Antibody recognition of a Parabacteroides ECF-type sigma factor

The target was an RNA polymerase ECF-type sigma factor from Parabacteroides: MASDNKIIELIKQGDIAAFNTLFKSVYLQLYIHCRKFIPAPEDAKDILQNVFLRFWEKRENIDIHTSLNAYLYRAIQNECLNYLRSTGTPYLISHN

The starting antibody Fv, numbered sequentially along each chain, was: VH: QITLKESGPTLVKPTQTLTLTCTFSGFSLSTSGVIISWIRQPPGKALEWLALILGDGEKGNNPSLKSRLTVTKDTSKNQVVLTMTNMDPVDTATYYCARALYGNGFDYWGQGTLVTVSS VL: DIQMTQSPSSLSTSVGDRVTITCRASQGIIRFLAWYQQKPGKAPKLLIYEASTLQSGVASRFSGSGSGTDFTFTISSLQPEDVATYFCQQLSSLPLTFGQGTKLEIK

Predicted complex (target, then binder):
Amino acid sequence: MASDNKIIELIKQGDIAAFNTLFKSVYLQLYIHCRKFIPAPEDAKDILQNVFLRFWEKRENIDIHTSLNAYLYRAIQNECLNYLRSTGTPYLISHN
Amino acid sequence: QITLKESGPTLVKPTQTLTLTCTFSGFSLSTSGVIISWIRQPPGKALEWLALILGDGEKGNNPSLKSRLTVTKDTSKNQVVLTMTNMDPVDTATYYCARALYGNGFDYWGQGTLVTVSS
Amino acid sequence: DIQMTQSPSSLSTSVGDRVTITCRASQGIIRFLAWYQQKPGKAPKLLIYEASTLQSGVASRFSGSGSGTDFTFTISSLQPEDVATYFCQQLSSLPLTFGQGTKLEIK
């Protein structure tokens, strides 16, 4: 919690090194999660890149009440659902 | 039938490098979503995750051990190899390789190999 | 790192009883939690993944529930073959981490 707030505040200030550190620390776990829904590695990597780009773009307005981990997982899941919807693939949501 | 088996030395001296091979059958690392992981269990203690590797080459190591660990794969041989440097008596444990599909938990495990680190 | 804390550490109960084991994560893990059974000298056996999904071939008396940080594993009617140590594990964040285990015995 406290360390999440410190990293988020640095990122809000435009600290690109803090952003890259966050990206490197969570990339693999988010990629594994994304691949559960997205069979093509290239598409999964694109989804991750889009999530992190939006995180950076929205950085000044981010308000994380739970955990940074939960926030990023939710963002990935939302992008996966958008991808599946755009491809016409039905999908049942198995969690919150 | 899905199987995994760990092979390598069972006795290692302190400071030596441990090399363990996971040989598996009934599936391929090239199959979408397959993860092979190394996990150890000191006698009477909790399981500790060491490393994982995916078929596309993505991998991760436990940060508490990361300078000591290397994981590699040979997809054509159905093998994943763990190398762990500078072994110490505290590293005495049963070493498992295990499979997961995506992040669904480890559904198949090898029988494990006990590695004893002693002078 | 996400610490997983199980309760109780050991449990002794009777055949036919309902068994409940809890697992608490130090950070939110959504539903990325697995439960394993381990008998002496054997590798762990996956029982439940994604908090509540029963692994194929696993008896229906085993179940799981929860999300976020608080998770529950239940054996609806304890059988003699259920004597084992039970572990939770989070798969939400690297490093992957396991609970310390709950040793289940029959009185």
């Amino acid at each position: 919690m406290a360390s999440d707030n410190k990293i988020i505040e640095l990122i809000k200030q435009g600290d690109i090194a803090a952003f890259n550190t966050l990206f490197k620390s969570v990339y693999l776990q988010l990629y594994i999660h994304c691949r559960k829904f997205i069979p093509a590695p290239e598409d999964a990597k694109d989804i991750l890149q889009n999530v992190f780009l939006r995180f950076w773009e929205k950085r000044e307005n981010i308000d994380i009440h739970t955990s940074l981990n939960a926030y990023l997982y939710r963002a990935i899941q939302n992008e996966c659902l958008n991808y599946l919807r755009s491809t016409g693939t039905p999908y049942l949501i198995s969690h919150n | 039938q899905i199987t995994l088996k760990e092979s390598g030395p069972t006795l290692v001296k302190p400071t030596q490098t441990l090399t363990l091979t996971c040989t598996f059958s009934g599936f391929s690392l090239s199959t979408s979503g397959v993860i092979i992981s190394w996990i150890r269990q000191p006698p009477g203690k909790a399981l500790e995750w060491l490393a994982l590797i995916l078929g596309d080459g993505e991998k991760g190591n436990n940060p508490s051990l990361k300078s000591r660990l290397t994981v590699t794969k040979d997809t054509s041989k159905n093998q994943v190899v763990l190398t762990m440097t500078n072994m110490d008596p505290v590293d005495t444990a049963t070493y498992y390789c295990a499979r997961a599909l995506y992040g669904n938990g480890f559904d198949y495990w090898g029988q494990g190999t006990l590695v004893t680190v002693s002078s | 790192d996400i610490q997983m804390t199980q309760s109780p550490s050991s449990l002794s109960t009777s055949v036919g009883d309902r068994v409940t084991i809890t697992c608490r994560a130090s950070q939110g893990i959504i539903r990325f939690l697995a439960w394993y059974q381990q008998k002496p000298g054997k590798a762990p056996k996956l029982l439940i993944y994604e908090a509540s999904t029963l692994q194929s071939g696993v008896a229906s008396r085993f179940s799981g529930s929860g999300s976020g940080t608080d998770f529950t594993f239940t054996i609806s009617s304890l059988q003699p073959e259920d004597v084992a140590t039970y572990f939770c594990q989070q798969l939400s964040s690297l490093p992957l981490t396991f609970g310390q285990g709950t040793k289940l015995e029959i009185k």

All structures and binding effects described here were computed, and none was measured.

1. Heavy-chain Lys59Leu was predicted to be neutral, leaving the starting design as the baseline. The CDR-H2 lysine had only grazed target Leu28, and the leucine made no lasting contact. The antibody adopted a different pose, but neither side chain contributed much to the interface.

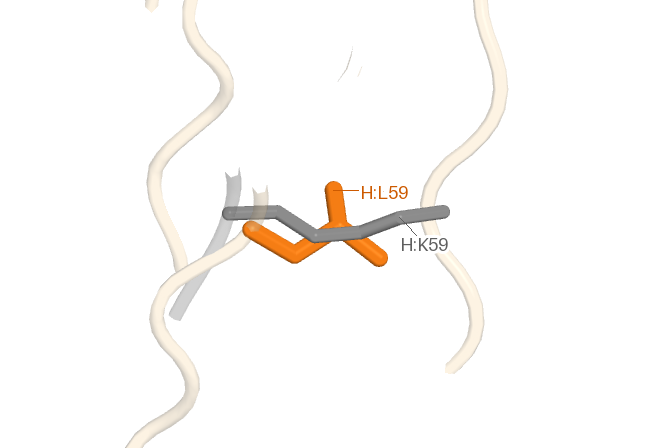
Heavy-chain Lys59Leu, with the old binder laid onto the new pose, the old side chain gray and the new orange; target residues, blue in other close-ups, are too distant to appear. In every panel, a dashed line is a polar contact in that particular model; only those that persist from model to model count as bonds in the text.

2. Heavy-chain Gly60Tyr came out behind in the prediction and was dropped. The glycine lay in CDR-H2, just within reach of target Leu28. There may have been too little room for an aromatic ring, but the variant could not be placed reliably, so the cause remained uncertain.

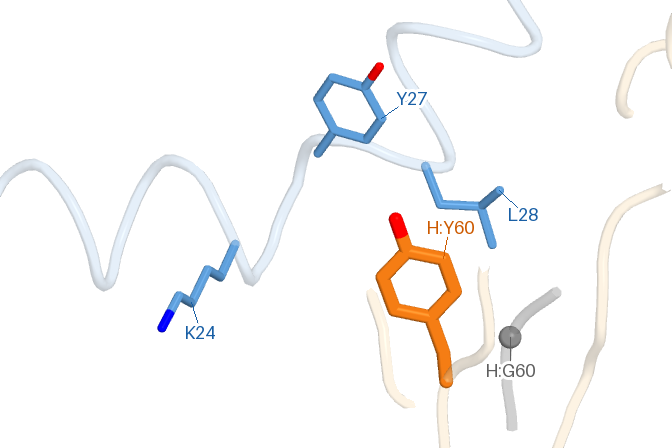
Heavy-chain Gly60Tyr with target Lys24, Tyr27 and Leu28.

3. With heavy-chain Gly103Thr, predicted binding was improved, and the variant became the baseline. Where the CDR-H3 glycine had merely brushed target Ile32, threonine supplied a hydroxyl group and hydrogen-bonded to target Lys36. Neighboring heavy-chain Tyr102 also gained packing against target Ile32, and either change could have contributed.

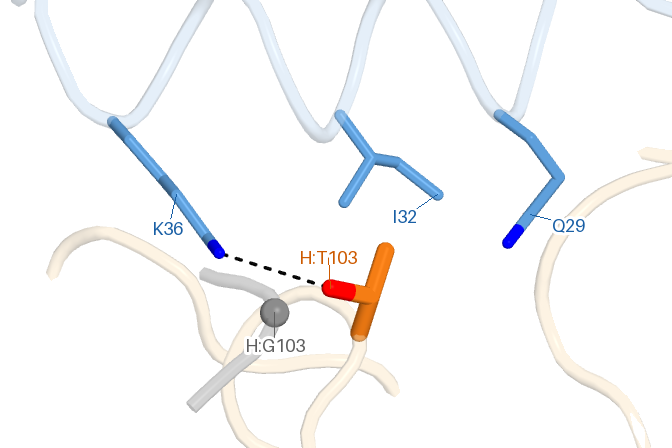
Heavy-chain Gly103Thr with target Gln29, Ile32 and Lys36.

4. Heavy-chain Tyr102Ser was expected to enhance affinity and was carried forward. The tyrosine had rested against target Ile32, Arg35 and Lys36. Serine kept the Lys36 contact and hydrogen-bonded to the Ile32 backbone, suggesting that a short polar side chain allowed a closer approach to the helix. Elsewhere, heavy-chain Ser32 gained hydrogen bonds to the backbone of target Arg35 and Ile38, and heavy-chain Leu52 shifted from target Leu28 to Ile32. Light-chain Gly28 and Leu91 lost their backbone hydrogen bonds to target Asn69 and Gln29, respectively.

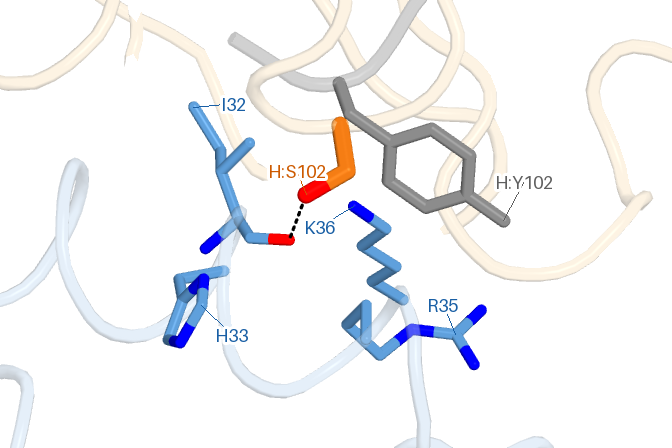
Heavy-chain Tyr102Ser with target Ile32, His33, Arg35 and Lys36.

5. Heavy-chain Lys59Leu, repeated on the new baseline, was predicted to be deleterious and was not kept. As in round 1, a faint contact with target Leu28 disappeared and the pose changed. These contacts did not explain why the outcome differed.

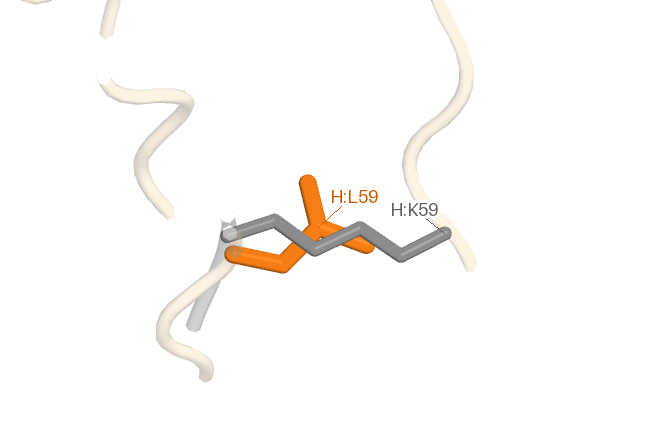
Heavy-chain Lys59Leu, with the old binder laid onto the new pose and no target residue near enough to draw.

6. Light-chain Thr53Ser left predicted binding unchanged, and the baseline stood. Neither residue at this CDR-L2 position engaged the target consistently, so the missing methyl group probably had no role in recognition.

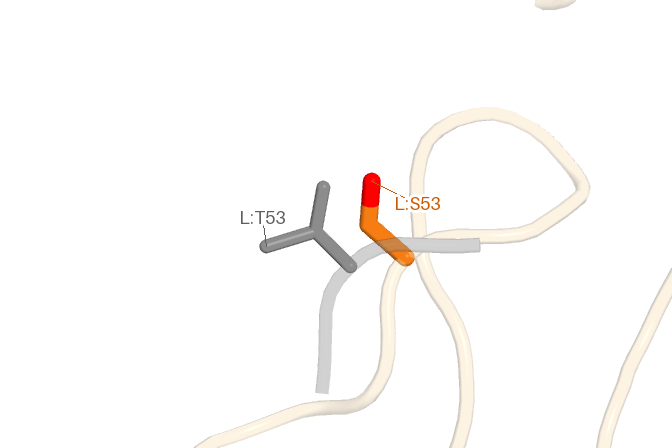
Light-chain Thr53Ser, with no target residue near enough to draw.

7. Heavy-chain Ser32Gly came out level in the prediction and was not adopted. The CDR-H1 serine had hydrogen-bonded to the side chain of target Arg35 and the backbone of Arg35 and Ile38, while lying against Pro39. Glycine retained only a glancing contact with Arg35. The serine's bonds apparently added little, perhaps because water could satisfy the same groups.

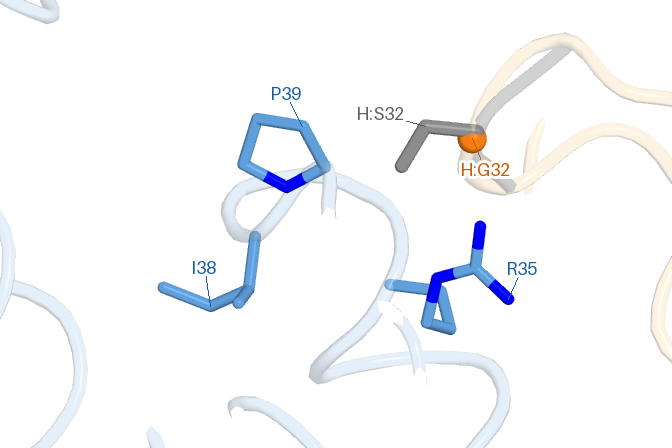
Heavy-chain Ser32Gly with target Arg35, Ile38 and Pro39.

8. Heavy-chain Ser32Glu was predicted to be neutral, so serine stayed. Glutamate preserved the packing against target Pro39 but gave up the hydrogen bonds, and it formed no salt bridge with nearby Arg35. Together with round 7, this suggested a position tolerant of differences in size and charge.

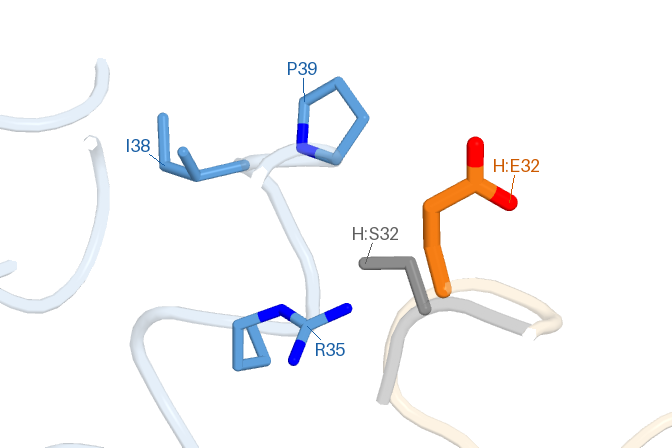
Heavy-chain Ser32Glu with target Arg35, Ile38 and Pro39.

9. Heavy-chain Thr103His was expected to reduce affinity and was discarded. In this baseline, threonine only skimmed target His33, Lys36 and Tyr73. Histidine pressed against target Ile32, His33 and Tyr73 and hydrogen-bonded to Tyr73 and the Gln29 backbone. However, the surrounding changes of round 4 were reversed: heavy-chain Leu52 returned to target Leu28, heavy-chain Ser32 lost its bonds to the target backbone, and light-chain Gly28 and Leu91 recovered their hydrogen bonds. The larger ring may have won its contacts at the expense of the overall fit.

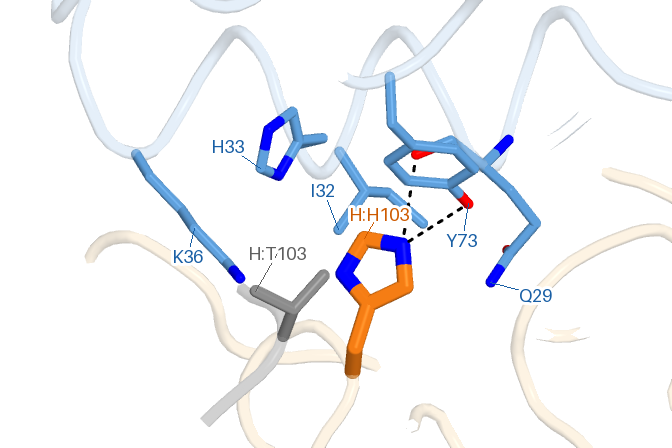
Heavy-chain Thr103His with target Gln29, Ile32, His33, Lys36 and Tyr73.

10. After light-chain Ser92Leu, predicted binding was unchanged, and so was the baseline. The CDR-L3 serine had hydrogen-bonded to target Asn69 and, through its backbone, to Tyr73. Leucine instead packed against target Asn69, Ala70 and Tyr73, with a backbone bond to His33. Light-chain Gln27, Gly28 and Ile30 gained contacts with target Asn69, Ser67 and Arg74, respectively, while heavy-chain Ser32 lost its bond to target Ile38. Gains and losses appeared to cancel.

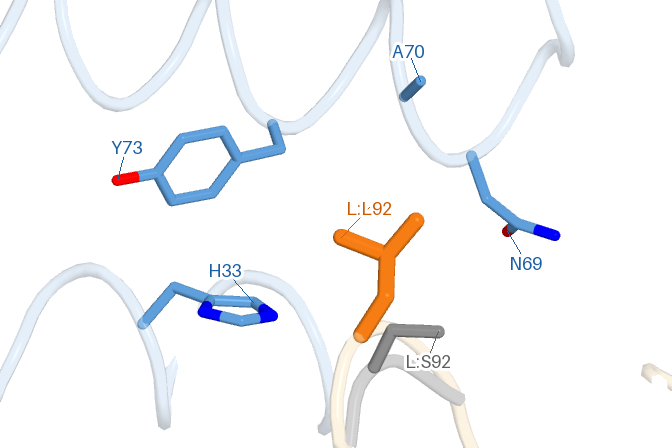
Light-chain Ser92Leu with target His33, Asn69, Ala70 and Tyr73.

11. Light-chain Leu94Ile was expected to leave affinity much the same and was not retained. Both isomers packed against target Leu28 from CDR-L3, although isoleucine lacked the leucine's backbone hydrogen bond to target Gln29. Preserving the hydrophobic contact seemed to be enough.

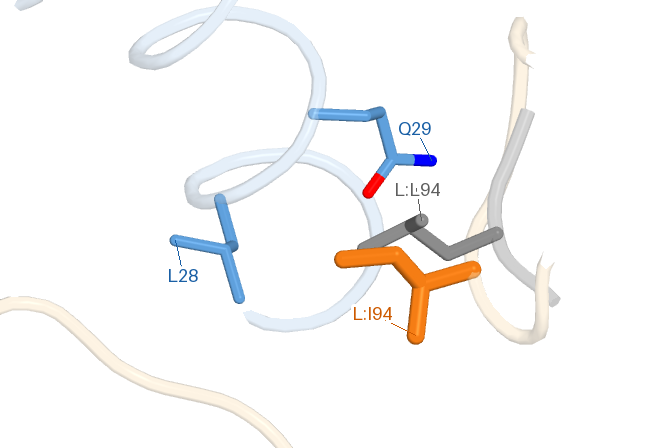
Light-chain Leu94Ile with target Leu28 and Gln29.

12. Light-chain Arg31Ser came out ahead in the prediction and joined the baseline. The CDR-L1 arginine had scarcely reached target Asn96, and serine made no persistent contact, but light-chain Ser92 gained a backbone hydrogen bond to target Gln29. Removing a long, charged side chain with no firm partner may have let the light chain settle better, though the local contacts did not establish this.

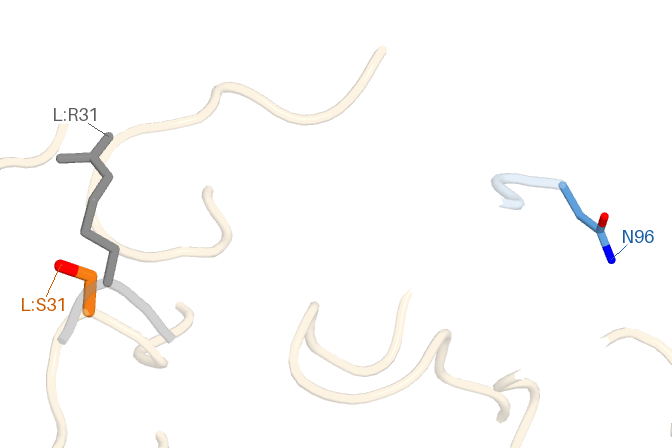
Light-chain Arg31Ser with target Asn96.

13. With heavy-chain Ser102Met, predicted binding was reduced, and serine was retained. Methionine lay against target Gln29 and Ile32, giving up the serine's hydrogen bond to the Ile32 backbone and its contact with Lys36. Heavy-chain Leu101 and Thr103 picked up contacts with target Lys36, but light-chain Ser92 and Leu94 lost their backbone bonds to target Gln29. As with tyrosine, added bulk seemed a poor substitute for a small, well-placed hydroxyl.

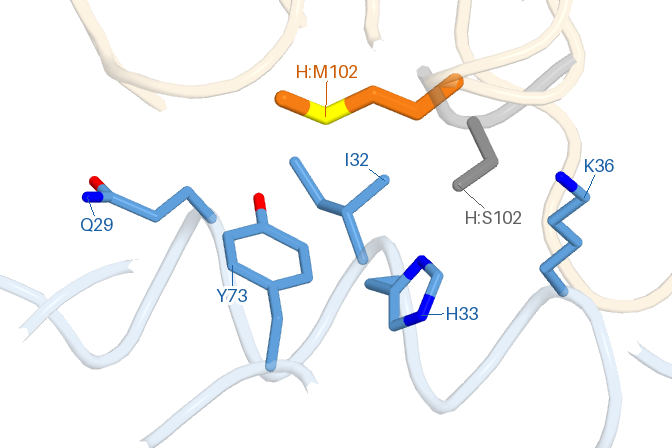
Heavy-chain Ser102Met with target Gln29, Ile32, His33, Lys36 and Tyr73.

14. Light-chain Leu96Tyr was predicted to be neutral and was set aside. The CDR-L3 leucine had no stable contact with the target, and tyrosine only just reached target Ile32, probably burying too little surface to matter.

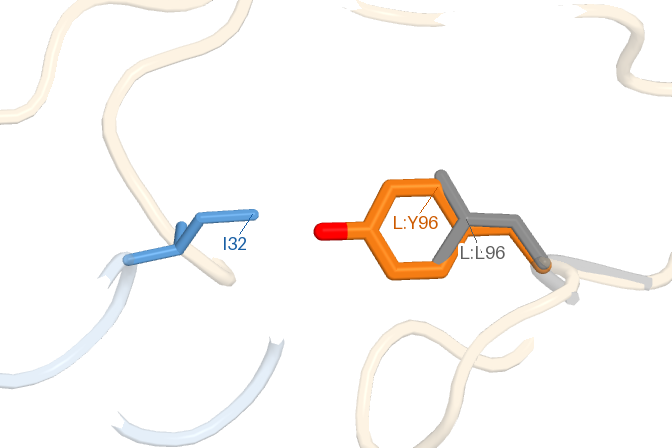
Light-chain Leu96Tyr with target Ile32.

15. Heavy-chain Asn104Val came out far behind in the prediction and was rejected. The CDR-H3 asparagine had hydrogen-bonded to target Lys36, which a hydrocarbon side chain could not do. Valine instead leaned against target His95, and heavy-chain Ser102 lost its bond to the backbone of target Ile32. The large penalty plausibly reflected both the lysine's loss of a polar partner and a disturbance of the antibody loop.

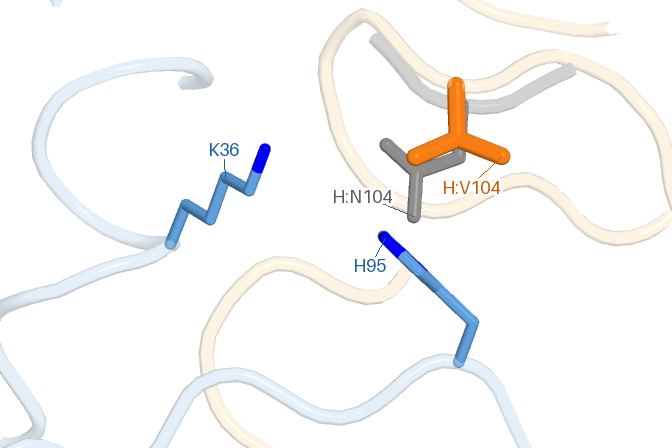
Heavy-chain Asn104Val with target Lys36 and His95.

The best design, from round 12, combined heavy-chain Tyr102Ser and Gly103Thr with light-chain Arg31Ser. It came out far ahead of the start in the prediction, with a confidently modelled interface. Its sequence was: VH: QITLKESGPTLVKPTQTLTLTCTFSGFSLSTSGVIISWIRQPPGKALEWLALILGDGEKGNNPSLKSRLTVTKDTSKNQVVLTMTNMDPVDTATYYCARALSTNGFDYWGQGTLVTVSS VL: DIQMTQSPSSLSTSVGDRVTITCRASQGIISFLAWYQQKPGKAPKLLIYEASTLQSGVASRFSGSGSGTDFTFTISSLQPEDVATYFCQQLSSLPLTFGQGTKLEIK

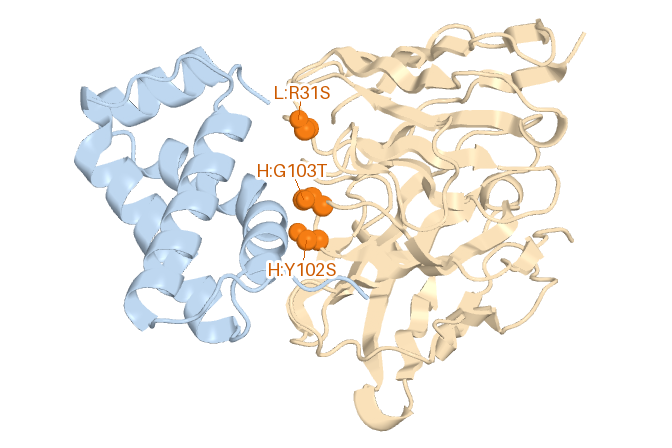
The whole final complex, with the target pale blue, the binder pale orange and the side chains that differ from the start as orange spheres.

Overall, the predictions favored a binder that matched both the hydrophobic and the charged parts of the target's helical surface. Aliphatic heavy-chain Ile35, Leu52 and Leu54 gathered around target Ile32, and light-chain Leu94 covered target Leu28, where isoleucine served about equally well. Light-chain Ile30 and Phe32 together covered target His33, Ala70 and Tyr73. Acidic heavy-chain Asp56 and Glu58 lay against target Tyr31 and formed salt bridges with Arg35 and Lys45, respectively, while light-chain Glu50 paired with target Lys36. Apart from light-chain 94, these positions were never varied, so their importance was inferred from the model.

The clearest predicted preferences lay in heavy-chain CDR-H3: a small hydrogen-bond donor at 102 for the backbone of target Ile32, a compact threonine at 103, and a polar asparagine at 104 for target Lys36. Serine was favored over arginine at light-chain 31, whereas heavy-chain 32 and light-chain 53, 92 and 96 tolerated the substitutions tried. In the heavy chain, the predictions argued against leucine at 59 in the later baseline, tyrosine at 60, bulky side chains at 102 or 103 and, most strongly, trading the amide at 104 for hydrophobic valine.